User: Which surface of the target does this antibody Fv cover? The target is the protocatechuate 4,5-dioxygenase beta chain from Burkholderiales, possibly just one domain of it.

Target sequence: MSASRRPPVELHRLISELVRNPELVARLREAPDQVHEAFGVPEDQRAQLNADPRKALRDLEVHPNLQFKYLGARGLLKLAPATISPFLEKRGPDNGSDC

Starting Fv: VH: QITLKESGPTLVKPTQTLTLTCTVSGFSLDDYFIHWIRQPPGKALEWLGVILEENYRVYNAAFMSRLTITKDNSKNQVVLTMNNMDPVDTATYYCARSYGDDSPLDYWGQGTLVTVSS VL: DIQMTQSPSSLSASVGDRVTITCKASQDIDDDLAWYQQKPGKAPKLLIYDATSRATGVPDRFSGSGYGTDFTFTISSLQPEDIATYFCQQLDSSPWTFGQGTKLEIK

Predicted structure:
């Protein structure tokens, strides 16, 4: 049985905001369910996300690109970028970021 | 019909830069991620990297210093650039797609052999 | 990097035989393992993902098993068209890595 038949409108809105809000990304990483709740994500969808975020995104039929953005924001991507050294990141404008 | 096709030079001199283009059809680059993989003659496949979106790329650390992957969704193209080629870089180069960062490579291009020699 | 070690590196079998190929990961990869078939001069073809799941259109004679570090790929009844090199791949962590392959021949 599908865990939810409703479109994940609140979750999509949350993911759209992640693109433009680095502070939201940080909060989602630290306390994901608090952010889900603040965006009004339905409790059944929150329960799925808390249990298994990858499965939840698939079962809720979130668009693949949005699944990627959510997983990236939460630090759950299995293919994580090779990290540019943090000390180089602080030394020059824009020269240490390909992300 | 889903297709990926690699194009570019088949012979490159040592120290030169290799540029290969993967042209896709039958799916959107918004929906799938494009990986580059190579296979040296008689050896195992080597994963080079993936582009997840225009500004998010993941490279194999062994190639990271000389590898760039870019994409242009309007042209249905993903481009591999590899600097400072050496004869050990002789291989068949493939592009392939995945649905997500934990999903297998379900469709591959036919591959293109790149030979690096004087 | 996670090393993937296949055995055997080659084998010869008769039509109708059961064929078994193993793949060992240098560390725990859960079920994040795929099996590919590659015929000479062709691109690899996905057969098995998540260690045990057949990709769409893959015949039932192909199967996979395992979890953690030890994985097995089986052809239950070898057919003439199964002549190929078979290799495993882990997709648990970057960089994705491949086994060196098992060349399968019909005798």
């Amino acid at each position: 049985m599908s865990a939810s038949r409703r479109p994940p409108v609140e979750l999509h809105r949350l993911i759209s905001e992640l693109v433009r809000n680095p502070e939201l990304v940080a909060r989602l990483r630290e306390a994901p369910d608090q952010v889900h709740e603040a965006f009004g994500v339905p409790e059944d969808q929150r329960a799925q996300l808390n249990a298994d975020p990858r499965k939840a995104l698939r079962d809720l039929e979130v668009h693949p690109n949005l699944q990627f953005k959510y997983l990236g924001a939460r630090g759950l991507l299995k293919l994580a970028p090779a990290t540019i050294s943090p000390f180089l990141e602080k030394r020059g404008p824009d020269n240490g970021s390909d992300c | 019909q889903i297709t990926l096709k690699e194009s570019g030079p088949t012979l490159v001199k040592p120290t030169q830069t290799l540029t290969l283009t993967c042209t896709v059809s039958g799916f959107s680059l918004d929906d799938y991620f494009i990986h580059w993989i190579r296979q040296p003659p008689g050896k195992a496949l080597e994963w080079l990297g993936v582009i997840l979106e225009e500004n998010y790329r993941v490279y194999n650390a062994a190639f990271m210093s000389r590898l760039t992957i870019t994409k242009d969704n309007s042209k249905n193209q993903v481009v591999l650039t590899m600097n400072n080629m050496d004869p050990v870089d002789t291989a068949t180069y493939y592009c392939a797609r995945s649905y997500g960062d934990d999903s297998p490579l379900d469709y591959w291009g036919q591959g293109t052999l790149v030979t690096v020699s004087s | 990097d996670i090393q993937m070690t296949q055995s055997p590196s080659s084998l010869s079998a008769s039509v109708g035989d059961r064929v078994t190929i193993t793949c060992k990961a240098s560390q725990d990869i859960d079920d994040d393992l795929a099996w590919y078939q590659q015929k000479p001069g062709k691109a690899p073809k996905l057969l098995i993902y998540d260690a045990t799941s057949r990709a769409t259109g893959v015949p039932d004679r192909f199967s996979g098993s395992g979890y953690g570090t030890d994985f097995t790929f089986t052809i239950s009844s070898l057919q003439p068209e199964d002549i190929a090199t078979y290799f495993c791949q882990q997709l648990d962590s970057s960089p994705w890595t491949f086994g060196q392959g098992t060349k399968l021949e019909i005798k």

Model: It covers a helical patch including His63, Pro64 and Phe68, a loop from Leu77 to Pro81, and nearby Arg54. The surface mixes hydrophobic side chains with positive charges such as Lys78. All structures and outcomes here are computed predictions, not measurements.

Binder residues carry HC or LC for the heavy or light chain, and target residues have no prefix. Numbering is sequential along each chain.

User: What happens with HC Tyr99Val and HC Asp101Trp, both in CDR-H3?

Model: Predicted affinity falls sharply, so the starting design remains the incumbent, the best so far. HC Tyr99 rests on Pro64, while HC Asp101 pairs with Arg54 and hydrogen-bonds to the backbone of Lys78 and Leu79. The mutant cannot be placed reliably. Tryptophan cannot reproduce that polar network, a plausible cause, though neither edit is isolated.

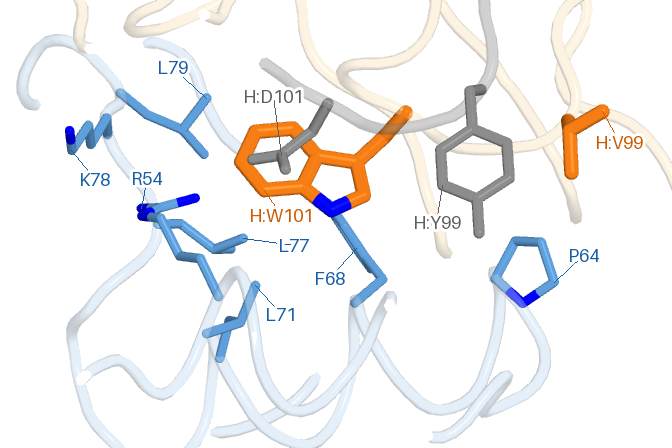
HC Tyr99Val and HC Asp101Trp near Arg54, Pro64 and Lys78, with old side chains gray, new ones orange and target residues blue. Dashes in these pictures mark polar contacts in a single prediction; the text follows the consensus of the predictions, so the two can differ.

User: What about HC Phe33Pro in CDR-H1 with HC Tyr99Asn?

Model: This pair is predicted to stabilize the complex and becomes the incumbent. Proline keeps the contact with Phe68, and HC position 99 trades Pro64 packing for a backbone hydrogen bond to Gln67. The binder shifts: HC Asp30 and HC Asp31 bond to Asn65 through their backbones and HC Tyr32 meets Pro64, while HC Asp101 stops packing against Leu79. Smaller side chains may let CDR-H1 settle closer.

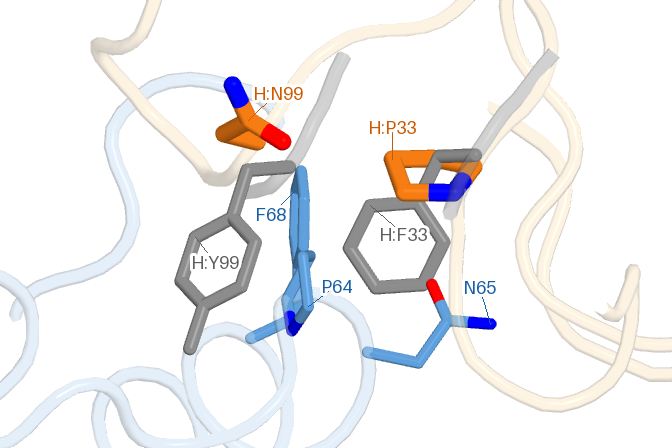
HC Phe33Pro and HC Tyr99Asn near Pro64, Asn65 and Phe68, with the old binder overlaid on the new pose.

User: And HC Leu52Asn in CDR-H2 with LC Asp92Glu in CDR-L3?

Model: By the model, this mutant is far less likely to bind. In the incumbent, which stays, HC Leu52 lies against Asn65 and Phe68, and LC Asp92 pairs with Lys78. No dependable pose emerges for the mutant. An amide may suit the phenyl ring poorly, or the longer acid may misplace its charge.

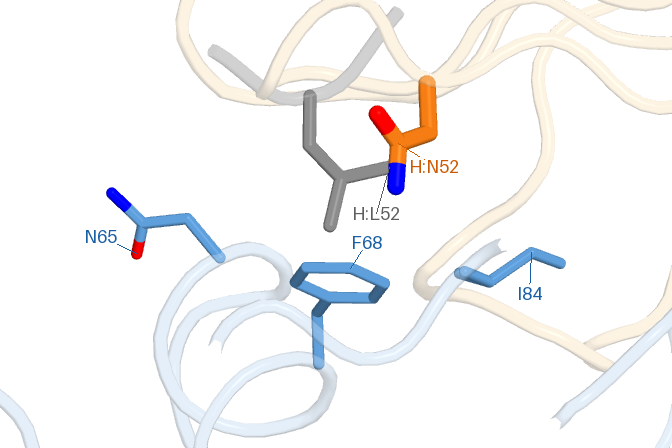
HC Leu52Asn with Asn65 and Phe68.

User: How do HC Asp31Thr and HC Glu53Asp fare?

Model: Predicted affinity rises, and both edits carry forward. HC Thr31 retains the His63 contact and Asn65 backbone bond and adds packing against Pro64, perhaps through its methyl group. HC Glu53 in CDR-H2 only grazes Lys69, and the shorter aspartate has no lasting partner. The pose shifts, taking HC Asp101 off Leu71. Either edit could account for the gain.

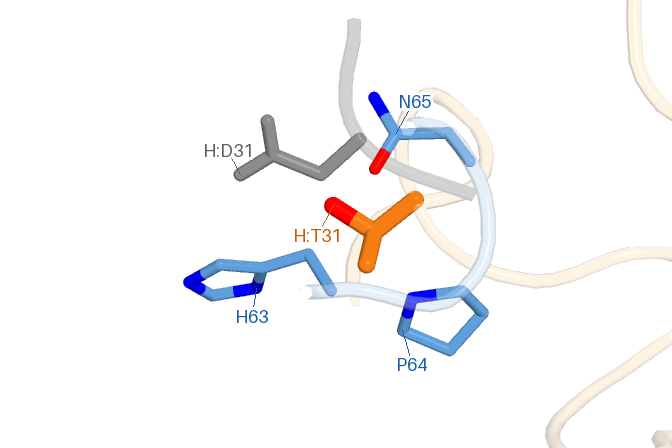
HC Asp31Thr beside His63, Pro64 and Asn65.

User: What of HC Tyr32His with LC Asp32Gln, in each chain's first CDR?

Model: Predicted affinity is lower, so neither is kept. Histidine gives up the tyrosine's contact with Pro64, and glutamine turns a salt bridge to Lys78 into a hydrogen bond. The binder moves, losing the HC Thr31 backbone bond and HC Leu52 packing against Asn65 and Phe68. New contacts, including a salt bridge from HC Asp53 to Lys69, apparently do not compensate.

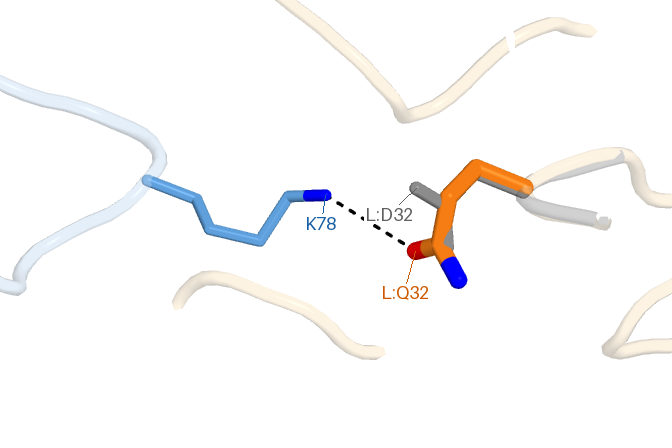
LC Asp32Gln near Lys78, with the old binder overlaid on the new pose.

User: What do HC Leu52Val and, in CDR-H3, HC Leu105Phe do?

Model: They make binding more likely, by the model, giving a new incumbent. Valine preserves packing against Asn65 and Phe68 and adds a backbone hydrogen bond to Asn65, as does HC Leu29. CDR-H3 gains contacts with Leu71 and Lys78, while HC Thr31 leaves Pro64 and HC Val58 leaves Pro81. Compact valine may fit better, but HC position 105, without steady target contact in either form, could act indirectly.

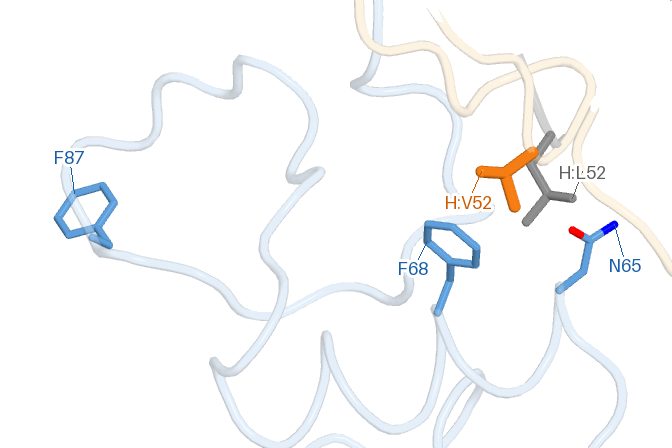
HC Leu52Val with Asn65, Phe68 and Phe87.

User: How about HC Pro33Phe with HC Tyr56Ile in CDR-H2?

Model: They are predicted to destabilize the complex and are dropped. Phenylalanine reaches Pro64 as well as Phe68. Isoleucine still meets Phe68 but loses Pro81 and, lacking a hydroxyl, the hydrogen bond to the Leu79 backbone. The shifted binder gains contacts with Leu79 and Cys99, but HC Leu29 and HC Val52 lose their bonds to Asn65.

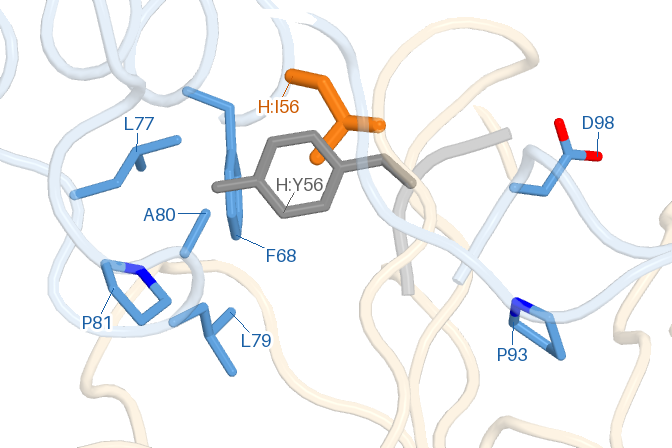
HC Tyr56Ile among Phe68, Leu77, Leu79 and Pro81.

User: And HC Pro33Phe alone?

Model: Predicted affinity falls here too, so proline stays. The larger ring touches Pro64 and Asn65 besides Phe68, yet the pose shifts, the same Asn65 bonds disappear and HC Thr31 leaves His63. Bulk here seems to disturb the neighbouring backbone's fit. This edit suffices for a loss, leaving the effect of HC Tyr56Ile unresolved.

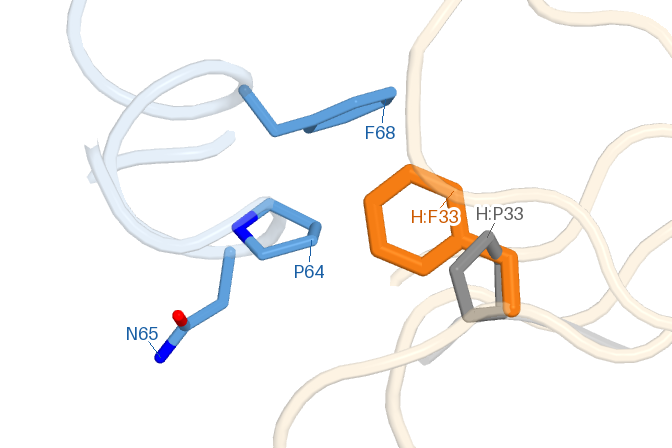
HC Pro33Phe near Pro64, Asn65 and Phe68, with the old binder overlaid on the new pose.

User: What does LC Leu91Asp in CDR-L3 do?

Model: It is predicted to destabilize the complex greatly, and the incumbent stands. The backbone of LC Leu91 hydrogen-bonds to Lys78, whereas aspartate hardly reaches that residue. An acid near lysine sounds attractive, but leucine may be holding the loop in the shape that bond requires.

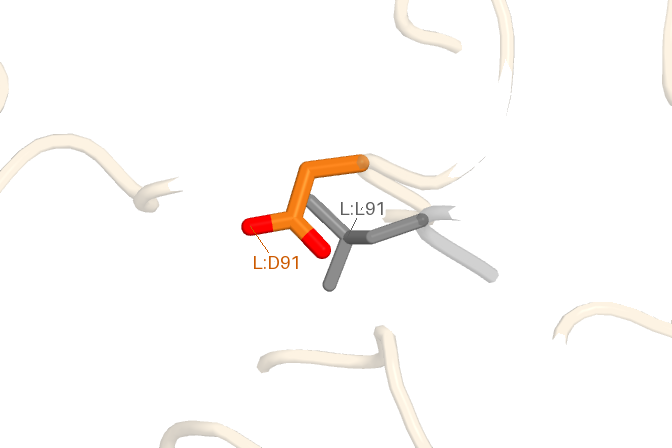
LC Leu91Asp, with no target residue close enough to draw.

User: What about HC Ser98Thr and HC Asp102His in CDR-H3?

Model: Predicted affinity is much lower, and both are discarded. HC position 98 only brushes Pro64 either way. HC Asp102 forms salt bridges with Arg54, Arg58 and Lys78, while histidine merely leans on Arg54. HC Asp101 loses its Arg54 bridge too, although HC Pro33 gains Pro64. Removing negative charge from this basic cluster is the likelier cause, though not separately tested.

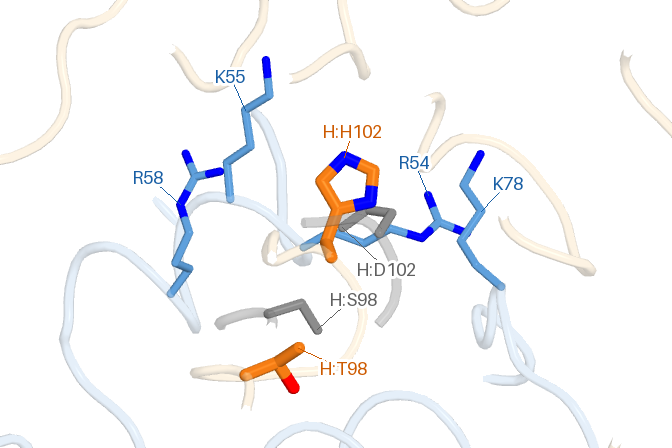
HC Ser98Thr and HC Asp102His with Arg54, Arg58 and Lys78.

User: How does HC Asn55Asp in CDR-H2 fare?

Model: Predicted affinity is about the same, so the incumbent remains. Asparagine scarcely touches the target's Asp94, and aspartate makes no persistent contact, suggesting little is at stake at this edge.

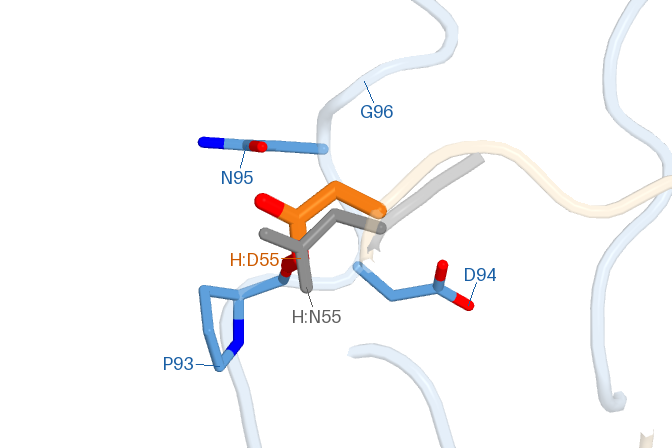
HC Asn55Asp near Pro93, Asp94 and Asn95, with the old binder overlaid on the new pose.

User: And HC Leu29Ile in CDR-H1?

Model: The model finds it about as likely to bind, and leucine is retained. Both residues hydrogen-bond to Asn65 through the backbone, which a similar hydrophobic side chain can presumably support equally well.

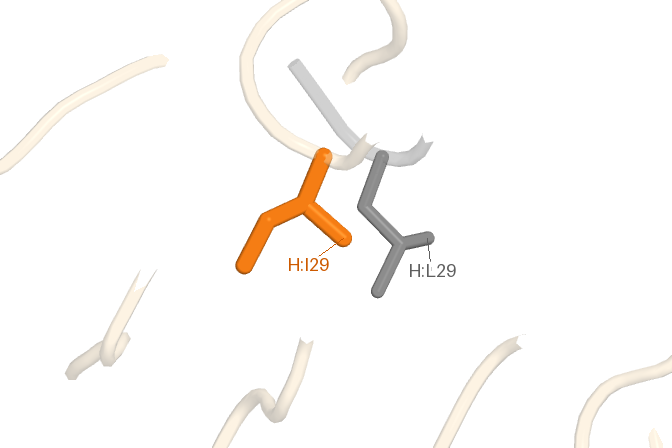
HC Leu29Ile, with no target residue near enough to show.

User: What happens with HC Val52Ala and HC Asn99Asp?

Model: Predicted affinity falls steeply, leaving the incumbent in place. Alanine keeps the Asn65 bond and Phe68 contact but no longer packs against Asn65. Aspartate loses the backbone bond to Gln67. Although HC Pro33 gains Pro64, HC Asp101 leaves Leu71 and LC Asp92 loses its Lys78 bridge. Reduced packing, a disturbed CDR-H3 or both could be responsible.

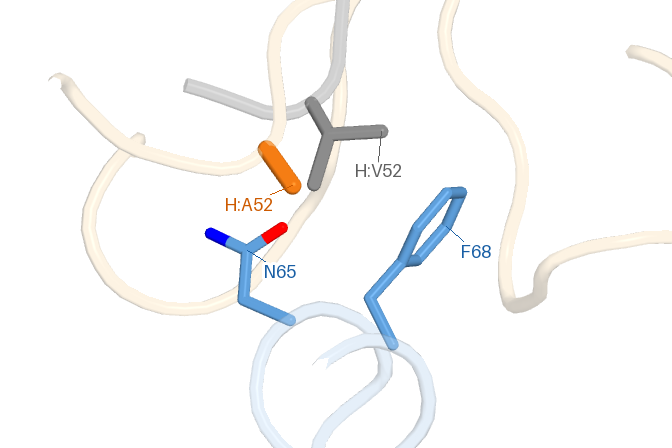
HC Val52Ala beside Asn65 and Phe68.

User: What of HC Arg57Gln in CDR-H2 with LC Leu91His?

Model: This mutant is less likely to bind, by the model, and is set aside. HC position 57 skims Pro81 before and after. Histidine at LC position 91 loses the backbone bond to Lys78, as aspartate does, which points toward the light-chain edit without proving it responsible.

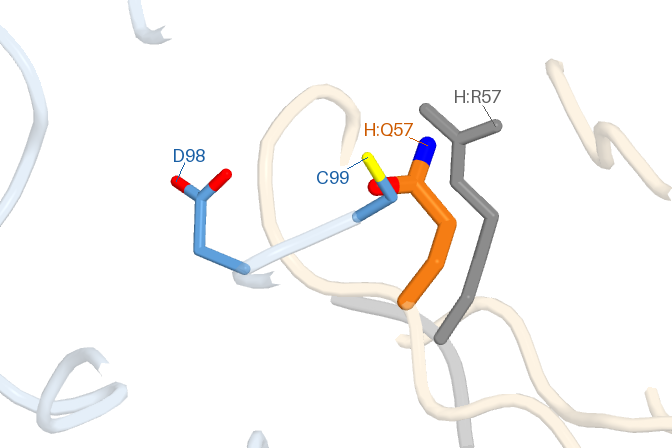
HC Arg57Gln with the target's Asp98 and Cys99.

User: What does HC Val52Thr do?

Model: Predicted affinity is higher, making this the incumbent. Threonine keeps the backbone bond to Asn65 and the Phe68 contact, while packing against Asn65 is lost. It offers valine's branched shape with a hydroxyl replacing a methyl, but the contacts do not explain the gain.

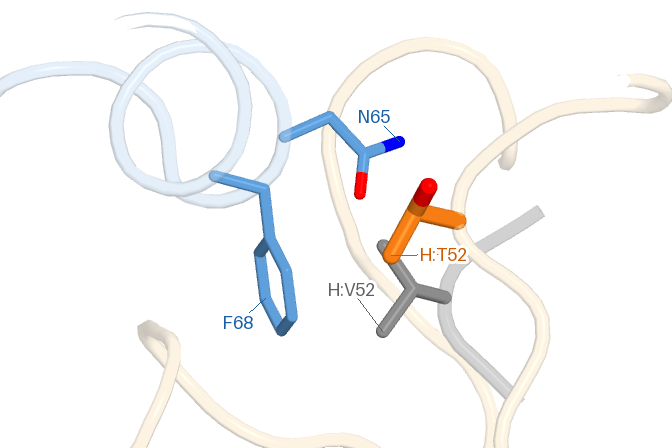
HC Val52Thr beside Asn65 and Phe68.

User: How about HC Pro33Leu with HC Asp101Arg?

Model: The pair is predicted to destabilize the complex severely and is not adopted. HC Pro33 sits against Pro64 and Phe68, and HC Asp101 links Arg54 to the target loop's backbone. The mutant's placement is too uncertain to give contacts. Arginine could repel Arg54 and Lys78, and leucine could crowd the helix.

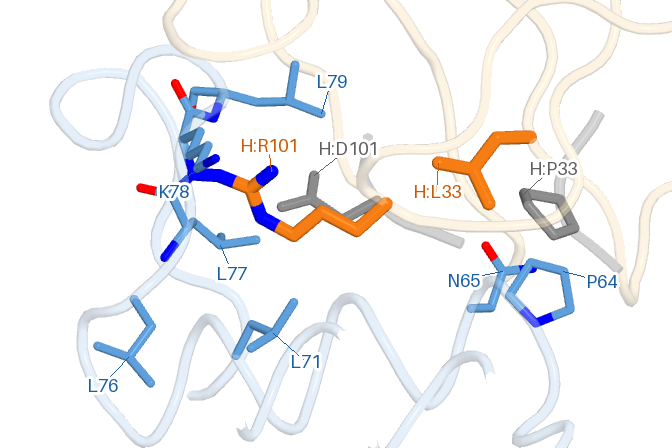
HC Pro33Leu and HC Asp101Arg with Pro64, Leu71, Lys78 and Leu79.

User: And HC Arg57Gln with LC Trp96Thr in CDR-L3?

Model: Binding is far less likely, by the model, so the incumbent holds. Glutamine loses only glancing contacts with Arg91 and Gly92. LC Trp96 covers Lys78 and Leu79, while threonine reaches just Leu79. As the binder shifts, LC Ser94 gains hydrogen bonds to that loop, but Leu79 loses its bond to HC Tyr56 and its contact with HC Val58. The broad indole may seat the loop, though neither edit is tested alone.

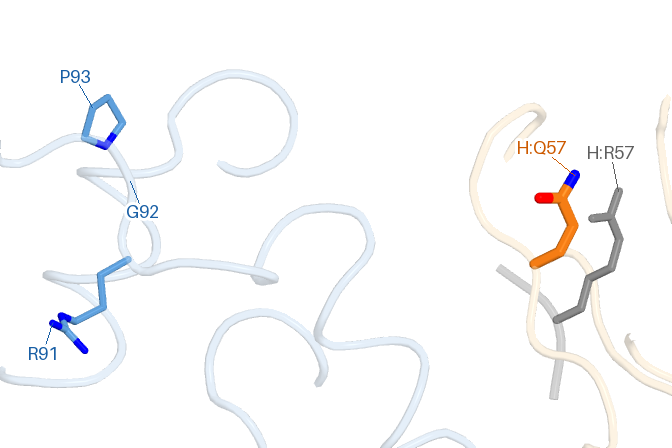
HC Arg57Gln near Arg91, Gly92 and Pro93.

User: What about HC Thr31Asp with HC Thr52Leu?

Model: Predicted affinity falls, so both threonines stay. Aspartate keeps the same contacts with His63 and Asn65. Leucine packs against Asn65 and Phe68 but lacks the backbone bond to Asn65. Its extra length may hinder that bond, although the aspartate could also contribute.

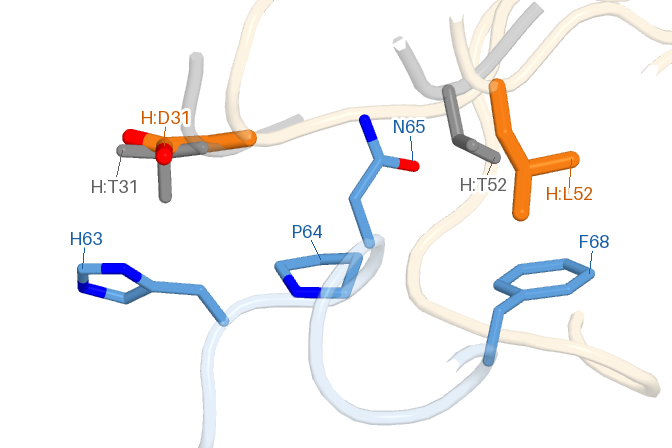
HC Thr31Asp and HC Thr52Leu with His63, Pro64, Asn65 and Phe68.

User: Which design comes out best overall?

Model: The incumbent established by HC Val52Thr, whose predicted affinity is far higher than the start's and whose interface is confidently modelled. It carries HC Asp31Thr, HC Phe33Pro, HC Leu52Thr, HC Glu53Asp, HC Tyr99Asn and HC Leu105Phe, with the light chain unchanged.

Final Fv: VH: QITLKESGPTLVKPTQTLTLTCTVSGFSLDTYPIHWIRQPPGKALEWLGVITDENYRVYNAAFMSRLTITKDNSKNQVVLTMNNMDPVDTATYYCARSNGDDSPFDYWGQGTLVTVSS VL: DIQMTQSPSSLSASVGDRVTITCKASQDIDDDLAWYQQKPGKAPKLLIYDATSRATGVPDRFSGSGYGTDFTFTISSLQPEDIATYFCQQLDSSPWTFGQGTKLEIK

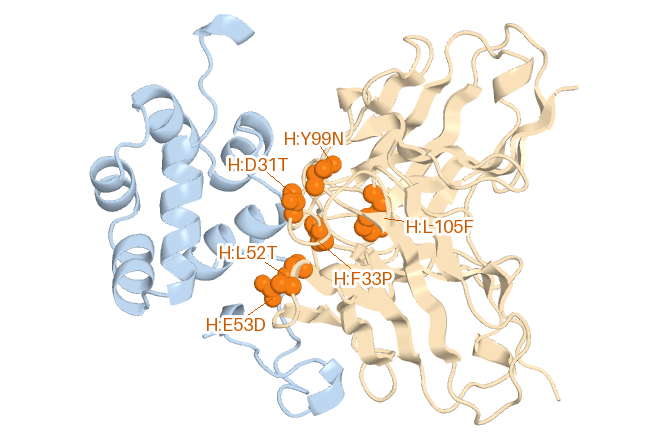
The whole final complex, with the target pale blue, the binder pale orange and side chains that differ from the start as orange spheres.

User: What does this target want from a binder?

Model: Along the helix from Pro64 to Phe68, the predictions favor compact side chains that appear to let the binder's backbone hydrogen-bond to Asn65 and Gln67. Single edits support proline over phenylalanine at HC position 33 and threonine over valine at HC position 52. HC Thr31 and HC Asn99 have support only from paired edits.

Around Arg54, Arg58 and Lys78, they favor well-placed acids: HC Asp101 and HC Asp102, joined by LC Asp32, LC Asp50 and LC Asp92. Against the loop around Leu79, the favored design retains the aromatic and hydrophobic surface of HC Trp47, HC Tyr56, HC Val58 and LC Trp96.

The predictions argue against bulk at HC position 33 and against replacing LC Leu91 with a polar residue, even an acid. With less certainty, because those edits come in pairs, they also argue against removing the CDR-H3 aspartates or shrinking LC Trp96.